# Shaping a minibinder for a RhoGEF RGSL domain

The target is the RGSL domain of human Rho guanine nucleotide exchange factor 12.

Target sequence: GQCSCFQSIELLKSRPAHLAVFLHHVVSQFDPATLLCYLYSDLYKHTNSKETRRIFLEFHQFFLDRSAHLKVSVPDEMSADLEKRRPELIPEDLHRHYIQTMQERVHPEVQRHLEDFRQKRSMGLTLAESELTKLDAERDKDRLTLEKERTCAEQIVAKIEEVLMTAQAVEEDKSSTMQYVILMYMKHLGVK

Starting binder: GLTKEEKREILLKRLKAILKDFTETYVENKKRYEKLMKKGGSEETLKKFEKAFKEFEKAHLKKIKKVKKLIAELE

Predicted structure:
């Protein structure tokens, strides 16, 4: 049967291999900007105080700026507020507010992509069916450890990088940003 | 290091391996789809299968086309 962690991004985001399978699906089938925005906002929430300013500036560069390679739709009030000052001058007490706003903004599309994944998996039409079968088998035998999940995630991330490598030259910066966000989140989960 | 020609040959070999992998995935999923459609079911279920496969097919054939174009540019 299907692992229940695919029921919501909140359950999925802490599972390295299952998240990597879903990332592979989204990068291959859709524009992954909303999923990557969700994950980087989550990274911000779990980053220590010395790094949160840097993570916010990266978040702004990747997802909020008018020229962002992974631009996501921003609520009008927030967009107007962001234009008042340079990103470096945004007070840190507003960083958490903007992160939360964007996480809520992108959440519905992330859940729609997750529902799409569940439907296609039930039909055997996913890209990583063999990896999912192995994970299910290890779980059913009570042999699935976090270290095994991390190792499996490394292998799946390599396949994601293959998809990104075939991106057109005009989208090279977008592909590099996607790869950076994915690797930073996977590092947060303990994947090498 | 590597000459321009050596770098080109390494990239070309890797792209051909990726094309093989993408092509095999497409063939496998198409076989699964055809098996599901032959097995049958309600009209609603069959429409859902067809929609899901058409979405996979569109995205996946686009990937294959891009890889073939990259290979052609390097050969």
């Amino acid at each position: 049967g299907q692992c229940s962690c695919f029921q919501s991004i909140e359950l999925l985001k802490s599972r390295p291999a299952h998240l990597a399978v879903f990332l592979h699906h989204v990068v291959s089938q859709f524009d992954p900007a909303t999923l990557l925005c969700y994950l980087y906002s989550d990274l911000y929430k779990h980053t220590n105080s010395k790094e949160t300013r840097r993570i916010f500036l990266e978040f702004h560069q990747f997802f909020l700026d008018r020229s962002a390679h992974l631009k996501v739709s921003v609520p009008d009030e927030m967009s107007a507020d962001l234009e008042k000052r340079r990103p470096e001058l945004i007070p840190e007490d507003l960083h958490r507010h903007y992160i939360q706003t964007m996480q809520e903004r992108v959440h519905p599309e992330v859940q729609r992509h997750l529902e799409d994944f569940r439907q296609k998996r039930s039909m055997g039409l996913t890209l990583a069916e063999s990896e999912l079968t192995k994970l299910d088998a290890e779980r059913d035998k009570d042999r699935l450890t976090l270290e095994k999940e991390r190792t499996c995630a490394e292998q799946i991330v390599a396949k994601i990088e293959e998809v990104l490598m075939t991106a057109q030259a005009v989208e090279e910066d977008k592909s590099s940003t996607m790869q950076y966000v994915i690797l930073m989140y996977m590092k947060h989960l303990g994947v090498k | 290091g590597l000459t321009k020609e050596e770098k080109r040959e390494i990239l070309l070999k890797r792209l051909k391996a990726i094309l093989k992998d993408f092509t095999e995935t497409y063939v496998e999923n198409k076989k699964r789809y055809e098996k599901l459609m032959k097995k049958g079911g309600s009209e609603e279920t069959l429409k859902k299968f067809e929609k899901a496969f058409k979405e996979f097919e569109k995205a996946h054939l686009k990937k294959i086309k891009k890889v073939k174009k990259l290979i052609a540019e390097l050969e």

The structures here are computed, so every effect on binding is a prediction and none is a measurement.

## 1. A59N

What happens when a small alanine on the binder's second helix becomes a polar asparagine?

With A59N, predicted affinity decreases, and the starting design remains the reference, the best design so far. Binder Ala59 rests against target Gln29, whereas Asn59 hydrogen-bonds to both its side chain and its backbone. The new bonds may not repay the cost of stripping water from an amide and fitting it where a methyl group sat.

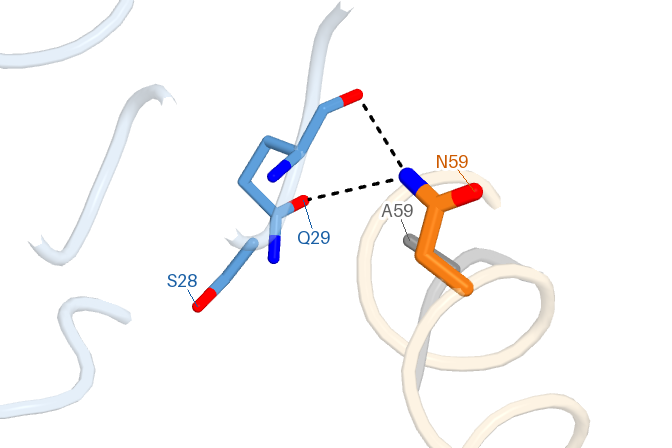
A59N beside target Ser28 and Gln29, with the old side chain in gray, the new one in orange and target residues in blue. The close-ups each come from a single predicted structure, whose polar contacts are dashed; the text goes by what most predictions agree on, which may be fewer bonds.

## 2. K66Y

Further along that helix, how does an aromatic ring compare with a lysine?

K66Y comes out behind in the prediction and is dropped. Binder Lys66 only grazes target Thr166, while the tyrosine lies against both Thr166 and Gln168. The added contact does not explain the loss.

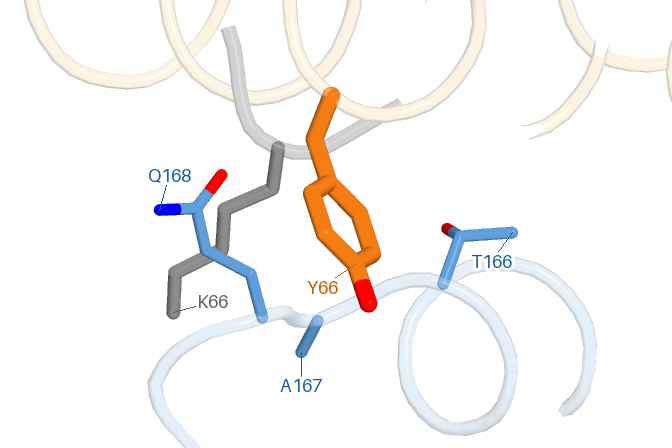
K66Y with target Thr166, Ala167 and Gln168.

## 3. F56H

Suppose one ring on the second helix is exchanged for another, phenylalanine for histidine. What follows?

F56H is predicted to be severely damaging, so the reference stands. Binder Phe56 leans on target Leu127, but the histidine variant cannot be placed reliably on the target, leaving its contacts unknown. A smaller, more polar ring plausibly makes a poor partner for this hydrophobic spot.

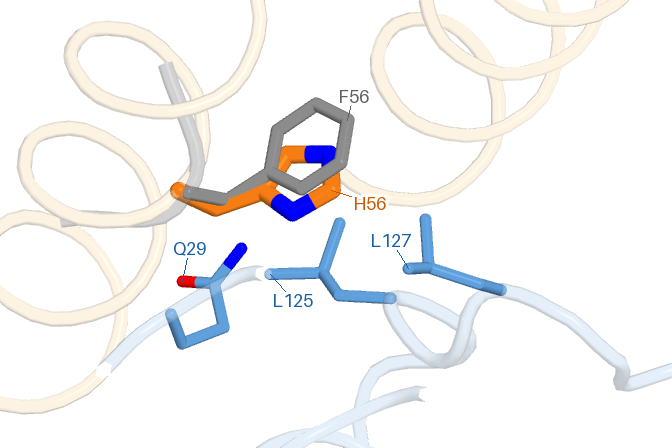
F56H with target Gln29, Leu125 and Leu127.

## 4. K48A

Does it matter if Lys48, on the binder's second helix, is cut back to alanine?

K48A is predicted to be tolerated, with no gain, and is not kept. Both lysine and alanine merely brush target Gln119 and Met123, which suggests that the long charged side chain contributes little.

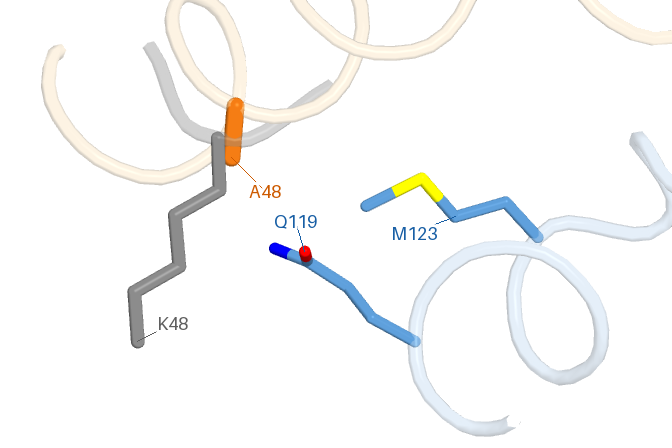
K48A near target Gln119 and Met123.

## 5. R14K

On the first helix, what comes of trading one positive side chain for another?

R14K is about level by the score, and the reference is unchanged. Binder Lys14 sits against target Met165 as the arginine does, probably because either can offer the methionine a hydrocarbon stem.

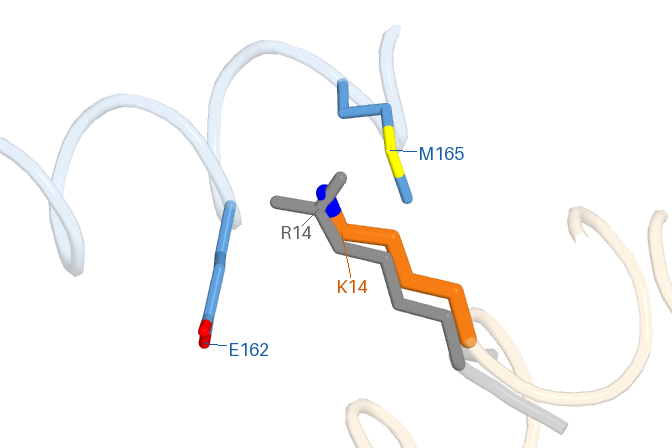
R14K alongside target Glu162 and Met165.

## 6. E55S

What if a glutamate on the second helix gives way to a short, neutral serine?

Predicted affinity increases greatly with E55S, which becomes the reference. Binder Glu55 forms a salt bridge with target Lys120 but also lies near the target's negative Asp116. Ser55 holds on to Lys120 through a hydrogen bond without bringing a like charge to Asp116, and relief of that repulsion likely outweighs the lost bridge. Elsewhere, binder Asn29 gains a hydrogen bond to the backbone of target Leu125.

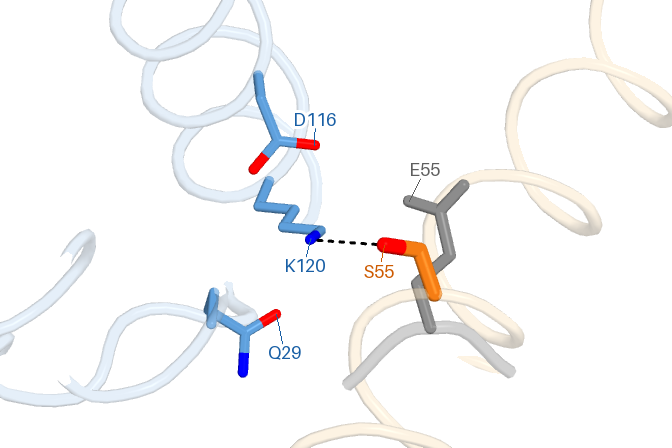
E55S among target Gln29, Asp116 and Lys120.

## 7. L36I

Can the target tell a leucine on the binder's first helix from its isomer?

It can in the model: L36I is inferior by the score and is set aside. Either side chain touches target Met123, but with isoleucine, binder Ala52 loses that methionine and binder Asn29 loses its new hydrogen bond, while other contacts form. Branching nearer the backbone may shift how the helices sit.

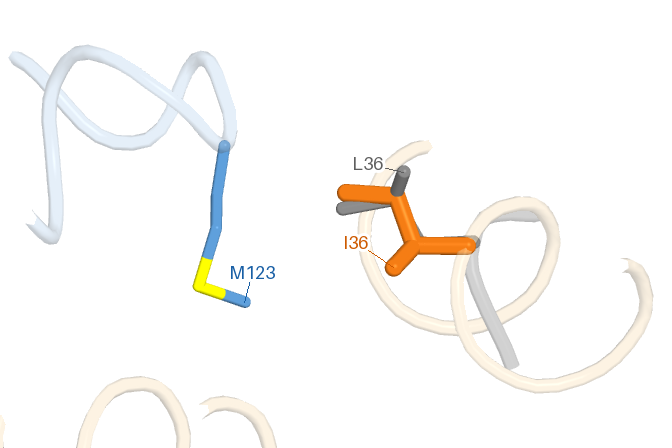
L36I next to target Met123.

## 8. F22W/F49H

How does the binder fare when a phenylalanine on each helix changes, one to tryptophan and one to histidine?

F22W/F49H comes out ahead in the prediction, and both mutations join E55S in the reference. Binder Phe22 hardly reaches target Val163 and Thr166, whereas the larger Trp22 settles against both. Binder His49 keeps the phenylalanine's contact with target Met123, and binder Asp21 gains a salt bridge to target Lys159. Better filling by tryptophan is a reasonable guess, but neither mutation is tested alone.

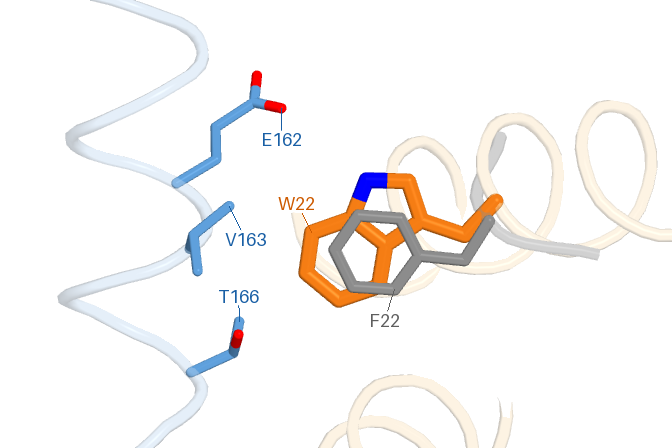
F22W facing target Glu162, Val163 and Thr166.

## 9. K66N

Back at binder position 66, what does a short, neutral amide do?

K66N leaves predicted affinity about where it is, and lysine stays. Both side chains only skim target Thr166 and Ala167, so the positive charge appears dispensable.

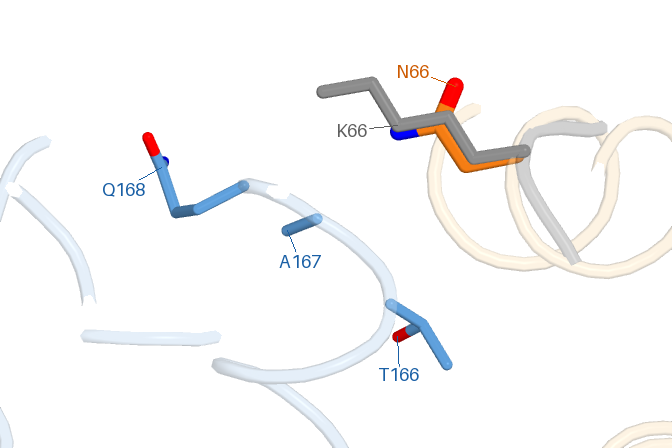
K66N near target Thr166, Ala167 and Gln168.

## 10. K48T/K66H

And if Lys48 and Lys66 of the binder are replaced together?

K48T/K66H is about as likely to bind as the reference, by the model, and is not adopted. Binder Thr48 meets target Gln119, as Lys48 does in this reference. Binder His66 hydrogen-bonds to the backbone of target Thr166 and nestles against Thr166 and Val170. Once again, more contact from position 66 comes without a predicted benefit.

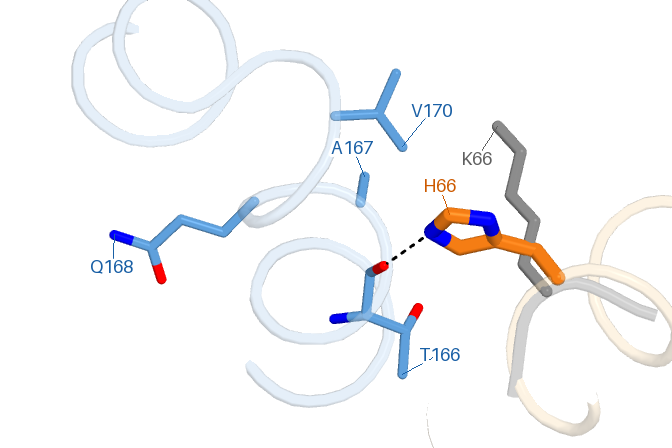
K66H with target Thr166, Ala167, Gln168 and Val170.

## 11. A17K

What is the effect of adding a positive charge to the first helix?

A17K is predicted to be tolerated, but does not displace the reference. Binder Ala17 has no lasting contact with the target, while Lys17 approaches the like charge of target Lys159. Binder Asp21 loses both its salt bridge to Lys159 and its unfavorable closeness to target Glu162, so the electrostatic changes may roughly cancel.

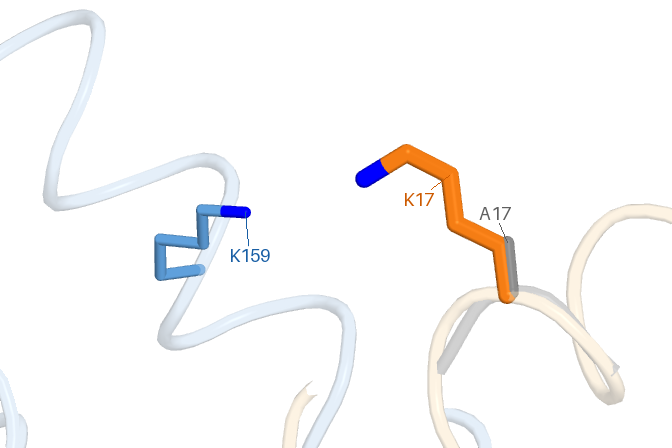
A17K beside target Lys159.

## 12. R32N/K48L

What about removing a positive charge from each helix instead?

R32N/K48L roughly ties in the prediction, and neither mutation is carried forward. Binder Asn32 reproduces the arginine's contact with target Gly124, including the hydrogen bond to its backbone. Where binder Lys48 lies against target Gln119, Leu48 bonds to it through its own backbone. Retaining both partners may explain the tie.

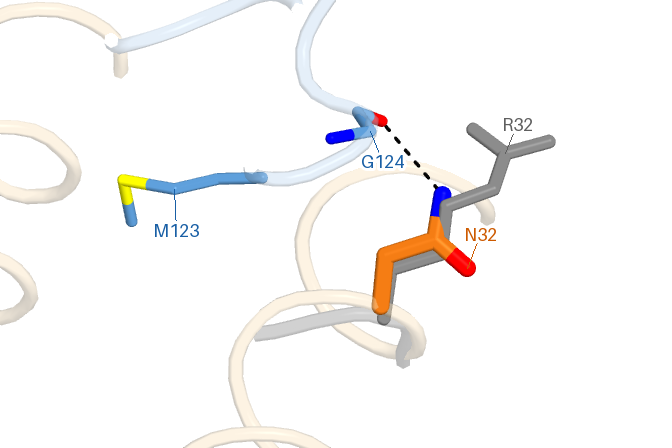
R32N by target Met123 and Gly124.

## 13. F56W

Returning to binder Phe56, how does a larger ring perform?

F56W is slightly superior by the score and enters the reference. Phe56 by now makes only glancing contact with target Gln29, Lys120, Leu125 and Leu127. Trp56 presses against Gln29, Lys120 and Leu125 and hydrogen-bonds to the Leu125 backbone, while its own backbone bonds to Gln29. Binder Asn29, however, loses its bond to target Leu125, which may be why the gain is small.

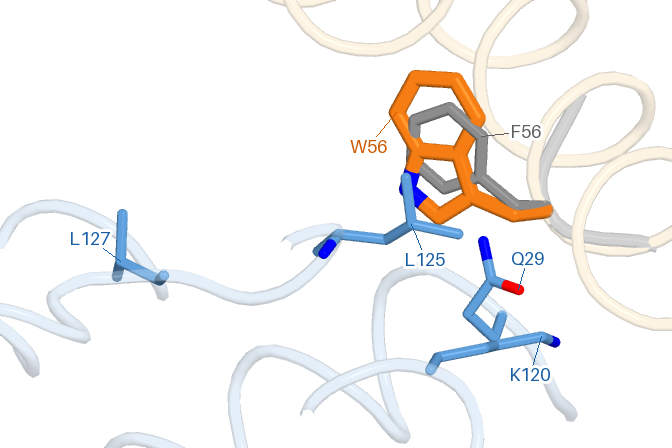
F56W amid target Gln29, Lys120, Leu125 and Leu127.

## 14. R14H/W56Y

Where does the design land with histidine at binder position 14 and tyrosine at 56?

Predicted affinity hardly moves with R14H/W56Y, so the reference holds. Binder His14 gives up the arginine's contact with target Met165. Binder Tyr56 still lies against target Lys120 and Leu125 but lacks the hydrogen bonds seen with tryptophan. New contacts, from binder Tyr33 to target Met123 and binder Leu70 to target Ala169, may compensate.

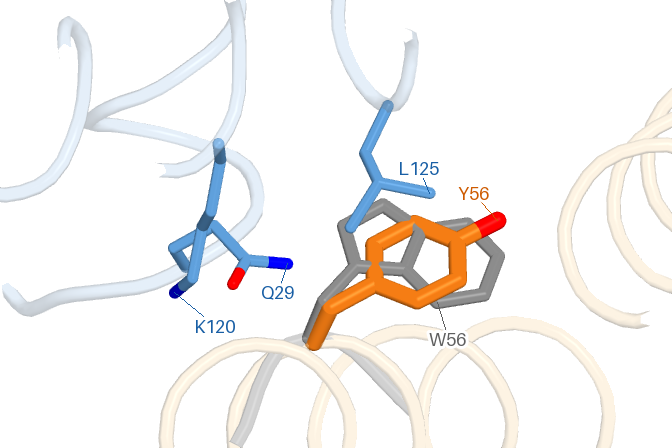
W56Y with target Gln29, Lys120 and Leu125.

## What the target wants from a binder

The best design overall is the reference from step 13, F22W/F49H/E55S/F56W, which comes out far ahead of the start in the prediction.

Final binder: GLTKEEKREILLKRLKAILKDWTETYVENKKRYEKLMKKGGSEETLKKHEKAFKSWEKAHLKKIKKVKKLIAELE

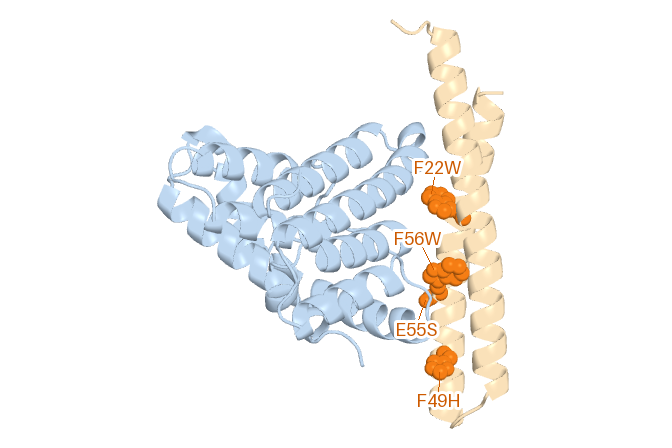
The final complex, with the target in pale blue, the binder in pale orange and the side chains of F22W/F49H/E55S/F56W as orange spheres.

The predictions most clearly favor a small, neutral hydrogen-bonding residue at binder position 55, able to engage target Lys120 without repelling Asp116. Beside it, position 56 calls for a large aromatic ring near target Leu125. Tryptophan edges out phenylalanine, and tyrosine is tolerated in the pair tested.

Along the target helix bearing Glu162, Val163, Met165 and Thr166, the modeled interface rests largely on hydrophobic binder residues: Leu11, Leu15, Ile18, Trp22, Val67 and Leu70. Trp22 is favored jointly with His49, which joins binder Leu36 and Ala52 around target Met123. Binder Arg32 holds the backbone of target Gly124, a role asparagine also appears able to fill.

The predictions argue against glutamate at binder position 55, histidine at 56, isoleucine at 36, asparagine in place of the small Ala59, and tyrosine at 66. Binder positions 14, 17 and 48 accept the changes tried without benefit. An added contact or hydrogen bond is not enough by itself to raise predicted affinity for this target.